# Reading a minibinder's interface through its mutations

The target is the MnmC-like methyltransferase domain-containing protein from a Gammaproteobacteria bacterium.

Target sequence: MSTPYEEQTADGSPTLYHPDFAQTYHSRHGAVTEARHVFLDQGGVAERLRTGCPTRVLEVGFGLGLNCLLGADLAVSTGTDFEYTGLECRLLPRRKLAAMDYARWLQHPELARWLLDGLPEDGAQSGRIALSRQFVSLSLILGDAVCRPWSGPYEAIWLDAFSPDANPELWTTDFLAALADALAPGGCLSTYSARGAVRRALQAAGLEVHKRPGPPGKREMLVAFKSSV

Starting minibinder sequence: MSDLSIYDILERLFKLYVKNGYSLIGDHYPVTKEDNVNVVEVAGYTVRIRMIPGNIVRFDAENAEGEKITVEKEAQ

In silico complex, binder last:
């Protein structure tokens, strides 16, 4: 079993490379840039928070906690409730997450310490952790995401697992259909993958799928909407 | 950061938890018992410890600022 190690991305924010998946946790073209573009902006979460709409998010792949922190940071800045549920099968040791120092990219850097203080020192592969403070509720469900441990509904789903080649079980038609079922009416699933098989599976799940400009390093990404009615 | 985090404190309490009638928590911390809930004051948190269905130990901790953590761990 190989240990992930730190890499610098193009926007100066760090990520980790996981040797078992032969991939980084975030794009080498900019971890914070990708998180903001793909998940906060194109996923509709930033708009909801800025307009005072409480927002429930399910993320497939808690990873390094960057998306979680950026969402929480915006929730505190806007004074709008943000409820995050993260799925993770292999939570990294606290020291690896702390080494990312993502606080530097937050308007409310104390959120990073608050998150880390609620996490196990040596990582984890099972269990549940819930943290809450004003405006922010975070739940981590540790274990196999294909067991569909979430409750829902969610205004946004962030499909942020490693690529379909690395984590094929999280990109199957059946799993994507289960994610679609978890969306609230009018909810949005967003993902950096623009593969035709992913698009077709989301369409087969009844979602209205659109291609959008991708983050740096990618031409396209997908957003998929559930009917408001 | 040299102080224990709240998660580390809960982990310490979990390690002292003993199923089947014994808990070593009281050897290390003052404990108040309310029905089937053990209450411990530590590091500015009120920690409530209980067994729930499925052989799971549940910790609910809250500080004066209203920050909360819930941790569920399988006993054993």

All structures and binding effects described here are computed predictions, and none has been measured.

## The first helix and the binder's loops

How does mutating the binder's Tyr7 to Pro and Asp8 to Gly alter the way it recognises the target?

Result: Predicted recognition worsens sharply. In the starting design, Tyr7 of the first helix forms a backbone hydrogen bond with target Asp117 and rests against target Gly118, Leu119, Pro120 and Ile129. Its neighbour Asp8 forms a salt bridge with target Arg94. The variant cannot be placed on the target with confidence. Both side chains are gone, and proline and glycine can unsettle a helix, so several causes are plausible. The starting design remains the template, meaning the best design so far, on which the next variant is built.

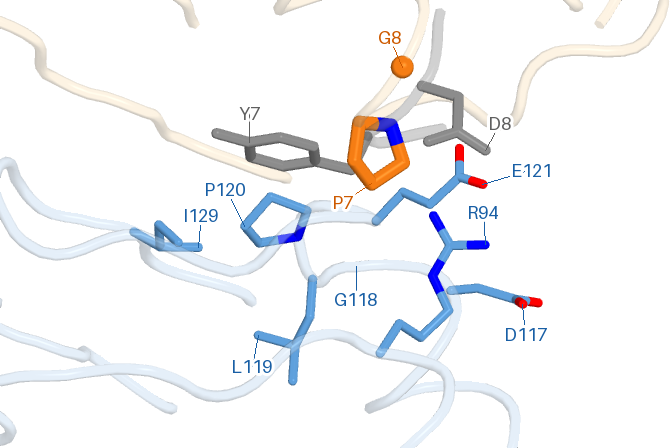
Tyr7 to Pro and Asp8 to Gly, with old side chains in gray, new ones in orange and target residues, including Arg94, Asp117 and Pro120, in blue. Dashes in these pictures mark polar contacts in a single prediction; some don't hold up in repeat predictions, and the text doesn't count them.

If the binder's Asp27 were mutated to Lys and Ala43 to Phe, would binding suffer?

Result: No, it is predicted to hold about steady. Neither loop position keeps a stable contact with the target before or after, which may explain why a reversed charge and an added ring matter so little. The template is unchanged.

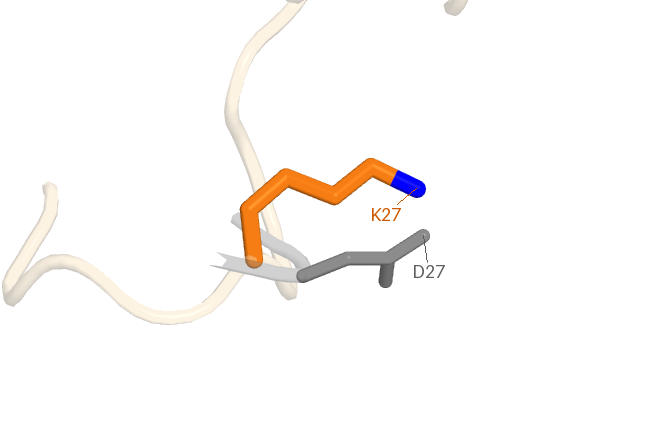
Asp27 to Lys, with no target residue close enough to be drawn.

## The fifth strand and the start of the first helix

Would mutating the binder's Val42 to Ala and Ile69 to Met strengthen its grip?

Result: No, the modelled grip weakens. Ile69, in the fifth strand, nestles against target Gly118, Ile129 and Leu131. Methionine keeps Gly118 and Leu131 but loses Ile129, and the backbone hydrogen bond between binder Glu72 and target Arg128 also disappears. A flexible, unbranched side chain may seat the strand less well. Position 42, in the second strand, has no lasting target contact in either form, though shrinking it could affect the fold. Neither mutation is kept.

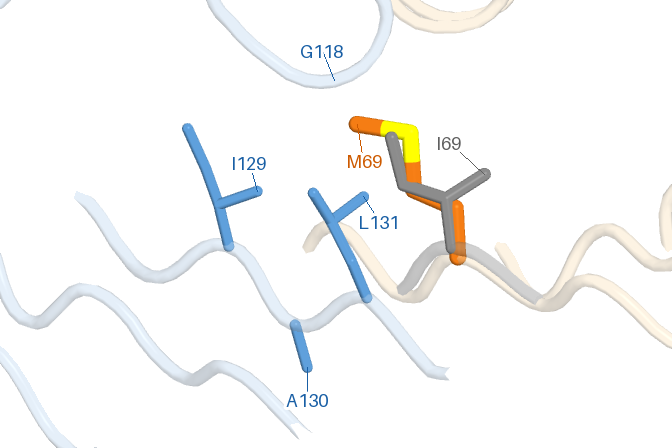
Ile69 to Met, beside target Gly118, Ile129, Ala130 and Leu131.

Would Ser5 to Asp with Tyr7 to Glu be a step backward for this binder?

Result: Yes, predicted binding worsens greatly. In the template, binder Ser5, in the loop before the helix, lies against target Asp117 and hydrogen-bonds to its backbone and to target Arg94. The variant has no dependable bound arrangement. Two added negative charges near target Asp117 and Glu121 could be repelled, and glutamate is a poor substitute for a ring's broad packing surface. The template stays.

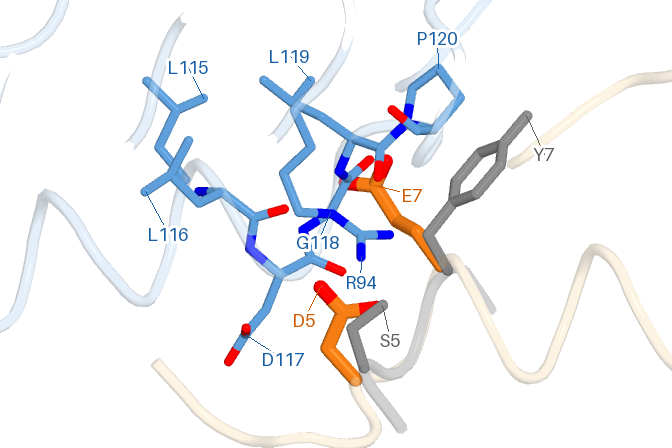
Ser5 to Asp and Tyr7 to Glu, laid onto the template's pose, with target residues including Arg94, Asp117 and Pro120.

Would a variant with binder Tyr7 mutated to Phe and Ile69 to Val be a stronger or a weaker candidate?

Result: Much weaker, the prediction suggests. These mutations remove only a hydroxyl and a methyl group, yet no convincing complex emerges. Both original residues touch target Gly118 and Ile129, so trimming them together may loosen one shared patch. Both mutations are dropped.

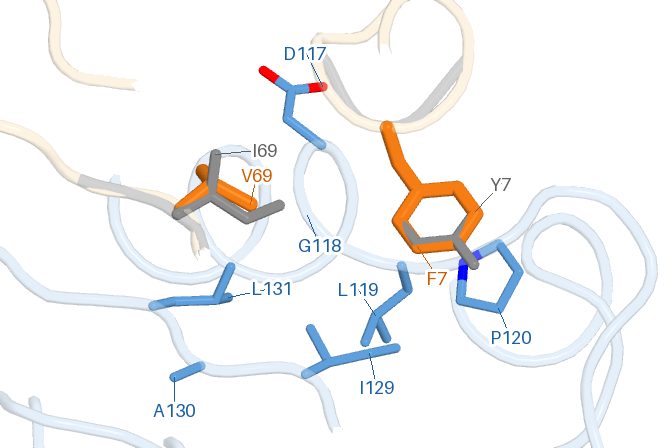
Tyr7 to Phe and Ile69 to Val, among target residues including Gly118, Pro120, Ile129 and Leu131.

Which tag fits the variant with binder Tyr7 mutated to Leu and Glu67 to Asp: better, worse or tie?

Result: Worse, by a wide predicted margin. The binder's position on the target becomes uncertain. Glu67, in the fifth strand, only grazes target Trp114, Ser132 and Arg133 in the template, so suspicion falls mainly on leucine, which is hydrophobic but lacks tyrosine's flat shape and reach. The template is retained.

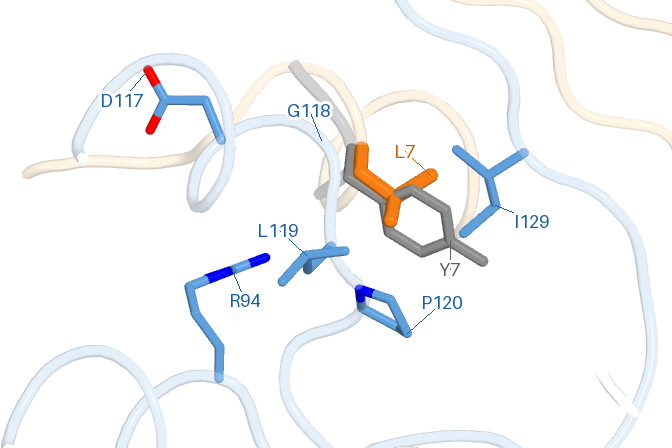
Tyr7 to Leu, with target residues including Gly118, Leu119, Pro120 and Ile129.

How does mutating the binder's Tyr7 to Phe and Glu72 to Tyr alter recognition?

Result: Computed recognition becomes far worse. In the template, Glu72 pairs its backbone with target Arg128, whereas the variant yields no reliable placement. A backbone bond could in principle survive a new side chain. Since both variants containing Phe7 fare badly, the tyrosine hydroxyl may matter, although the contacts show no bond for it and neither variant isolates it. Nothing is carried forward.

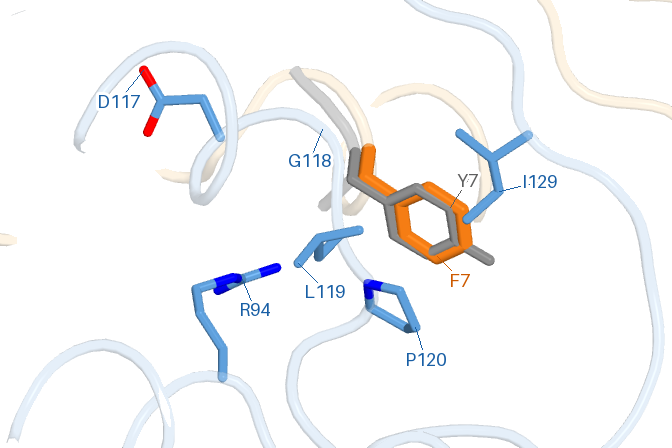
Tyr7 to Phe, with target residues including Asp117, Gly118, Pro120 and Ile129.

## The scaffold behind the interface

If the binder's Val31 were mutated to Ala and Arg50 to Gln, would binding suffer?

Result: No, binding is actually predicted to improve. Position 31 lies in a loop and position 50 in the third strand, and neither engages the target steadily before or after. The contacts do not explain the gain, and neither mutation can take the credit alone. This variant becomes the template.

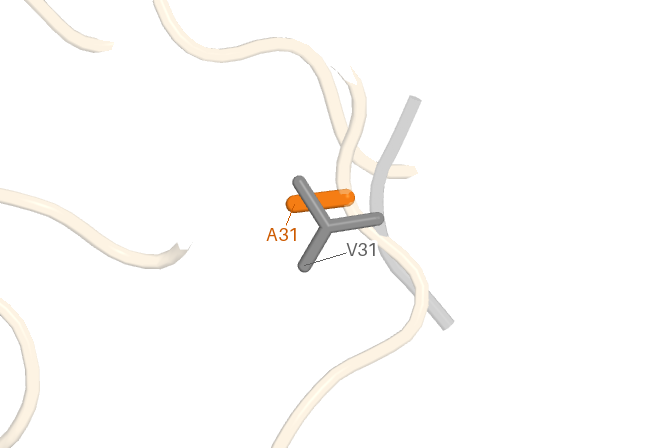
Val31 to Ala, with no target residue near enough to appear.

## Backbone pairing and the charged contacts

Would mutating the binder's Ile6 to Asn and Thr70 to Asp strengthen its grip?

Result: No, the expected grip weakens greatly. Asn6 still touches target Asp117, as isoleucine does, and adds a backbone hydrogen bond to it. Asp70 preserves threonine's backbone bond with target Ala130, and binder Glu72 gains packing against target Arg128. However, binder Ser5 loses its bond to the backbone of target Asp117, and binder Ile69 leaves target Gly118.

An added hydrogen bond therefore need not improve a design. Aspartate suits a strand less well than threonine, and asparagine takes hydrophobic bulk from the helix, so either might shift the fit. The template keeps Ile6 and Thr70.

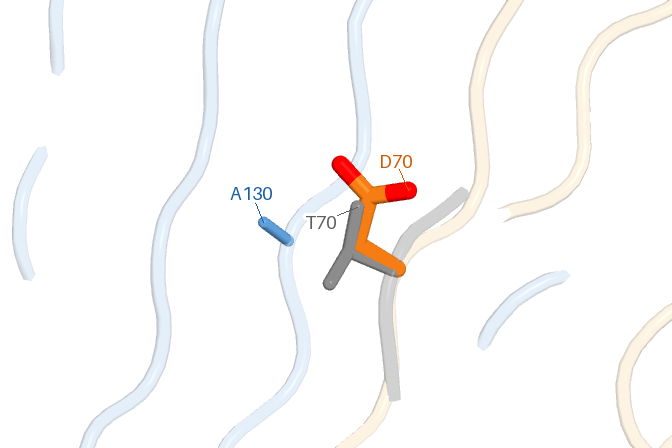
Thr70 to Asp, next to target Ala130.

Would Asp8 to Leu with Glu72 to Gln be a step backward for this binder?

Result: Yes, modelled binding falls steeply. No trustworthy complex is found. Replacing Asp8 removes a negative charge close to target Glu121, but also rules out the salt bridge with target Arg94. Glutamine should still be able to make the backbone bond from position 72 to target Arg128, so the lost bridge is the likelier cause. The variant is set aside.

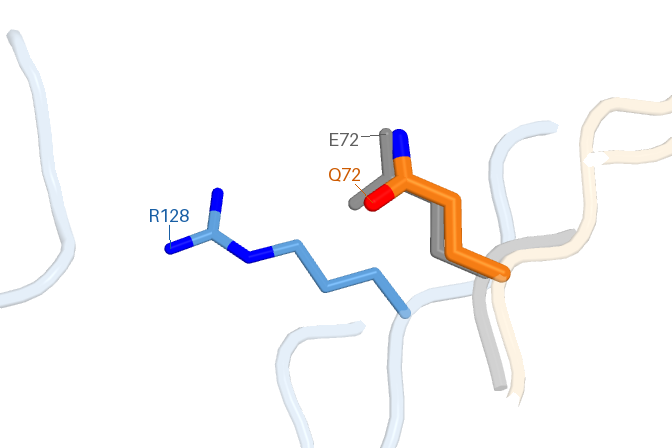
Glu72 to Gln, next to target Arg128.

Would a variant with binder Tyr7 mutated to Arg and Val71 to Lys be a stronger or a weaker candidate?

Result: Far weaker, going by the prediction. How this variant would sit on the target is unresolved. In the template, Val71 of the fifth strand brushes target Arg128 and Ile129. Lysine there could be repelled by that arginine, while Arg7 would bring a charge onto the largely nonpolar patch that tyrosine covers. Neither mutation is adopted.

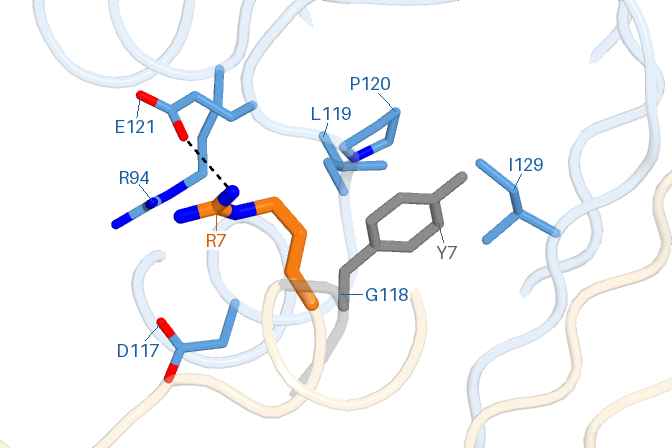
Tyr7 to Arg, with target residues including Arg94, Pro120, Glu121 and Ile129.

Is the variant with binder Tyr7 mutated to Val and Asp8 to Ser better, worse or a tie?

Result: Worse, with a large predicted loss. It finds no well-defined position on the target. Valine is probably too short to span the surface from target Gly118 to Ile129, and serine, though polar, has no charge to offer target Arg94. The template stands.

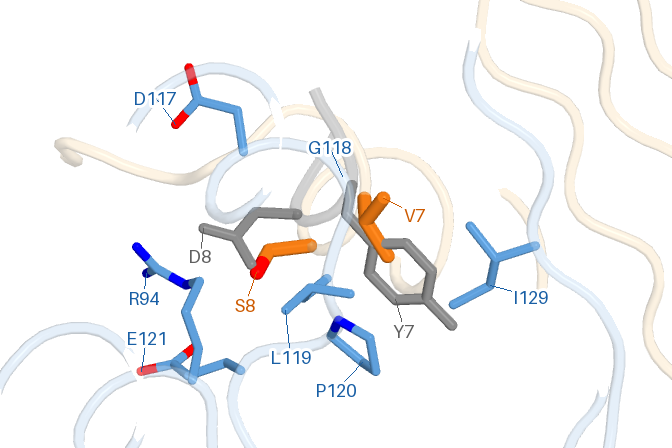
Tyr7 to Val and Asp8 to Ser, with target residues including Arg94, Gly118, Pro120 and Ile129.

## The loop before the first helix

How does mutating the binder's Ser5 to Thr and Ile49 to Val alter recognition?

Result: Predicted recognition improves. Threonine keeps serine's hydrogen bonds to target Arg94 and the backbone of target Asp117, still lies against Asp117, and now also packs against Arg94. Its extra methyl group plausibly adds contact while the hydroxyl continues its work. Position 49, in the third strand, makes no persistent target contact either way, but an effect through the fold cannot be excluded. Both mutations join Ala31 and Gln50 in the template.

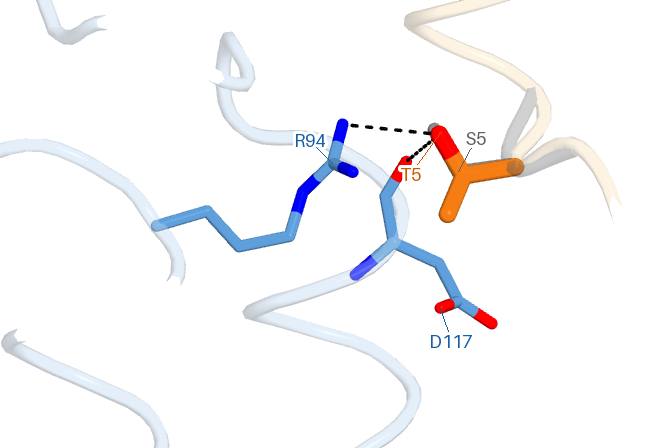
Ser5 to Thr, beside target Arg94 and Asp117.

## The fifth strand and the surrounding scaffold

If the binder's Ile69 were mutated to Phe and Thr70 to Ile, would binding suffer?

Result: Yes, it is predicted to suffer badly. In the current template, Ile69 touches target Gly118 and Leu131. Phenylalanine keeps both and also reaches target Trp114, while Ile70 retains the backbone bond with target Ala130. These contacts do not account for the loss. The ring might crowd the site, or isoleucine might be unsuitable where threonine offers a hydroxyl. The template does not change.

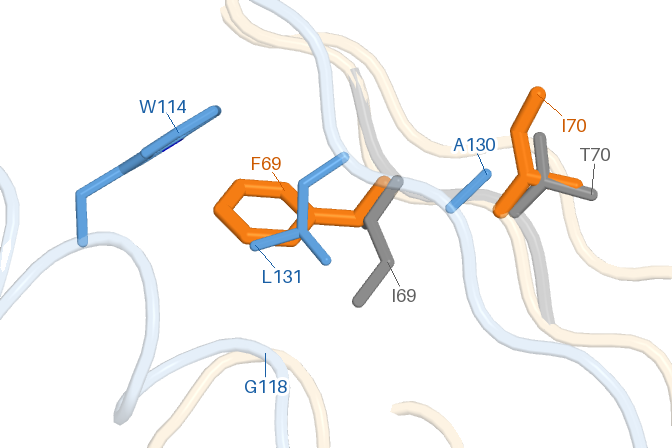
Ile69 to Phe and Thr70 to Ile, with target Trp114, Gly118, Ala130 and Leu131.

Would mutating the binder's Leu16 to Ala and Glu62 to Val strengthen its grip?

Result: No, computed binding stays roughly where it is. Position 16 in the first helix and position 62 in the fourth strand have no sustained target contact with either the old or the new side chains, which fits the lack of effect. These mutations are not kept.

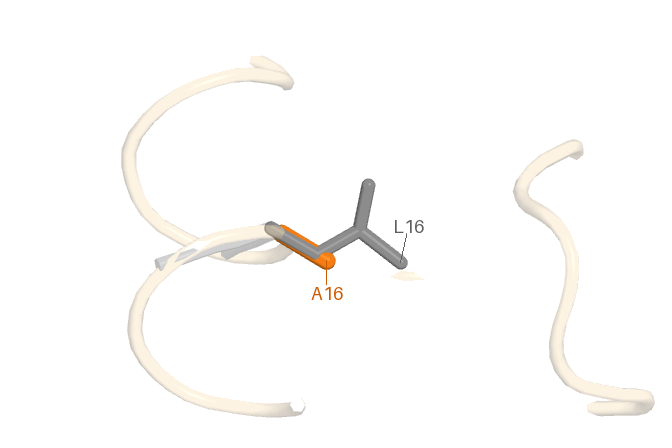
Leu16 to Ala, with no target residue within drawing distance.

## The whole interface

The best design overall carries Ser5 to Thr, Val31 to Ala, Ile49 to Val and Arg50 to Gln. It is predicted to bind better than the starting design, and its interface is modelled with confidence.

Final sequence: MSDLTIYDILERLFKLYVKNGYSLIGDHYPATKEDNVNVVEVAGYTVRVQMIPGNIVRFDAENAEGEKITVEKEAQ

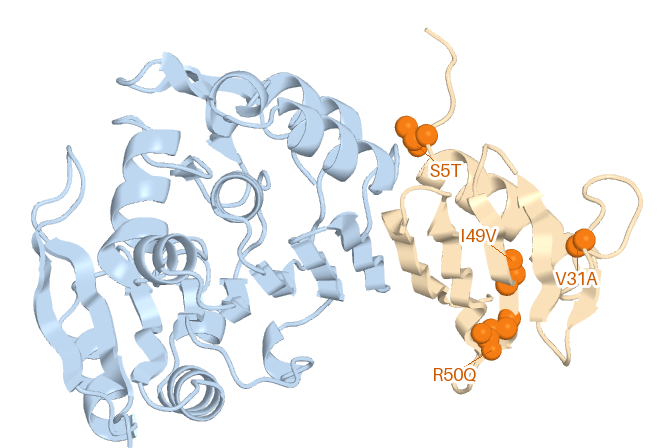
The final complex, with the target in pale blue, the binder in pale orange and side chains that differ from the start as orange spheres.

The predictions favor a binder that meets this target with both the start of a helix and a paired strand. Around the helix, they favor a small hydroxyl-bearing residue at binder position 5, threonine in the best design, to link target Arg94 and Asp117. They also favor keeping binder Ile6 against target Asp117, Tyr7 across target Gly118, Leu119, Pro120 and Ile129, and the negative Asp8 opposite target Arg94. Every variant that replaces Tyr7 or Asp8 loses its confident placement, although each carries a second mutation.

Along the strand, the backbones of binder Lys68, Thr70 and Glu72 pair with target Ser132, Ala130 and Arg128 respectively, and Glu72 also leans against Arg128. The predictions favor the branched, hydrophobic Ile69 against target Gly118 and Leu131, with the polar, strand-friendly Thr70 beside it.

With the caution that all mutations come in pairs, the predictions argue against resizing binder position 69, adding charges along the contact surface, or assuming that phenylalanine can stand in for Tyr7. They favor preserving the helix and strand contacts and seeking gains through modest changes at the rim and in the scaffold.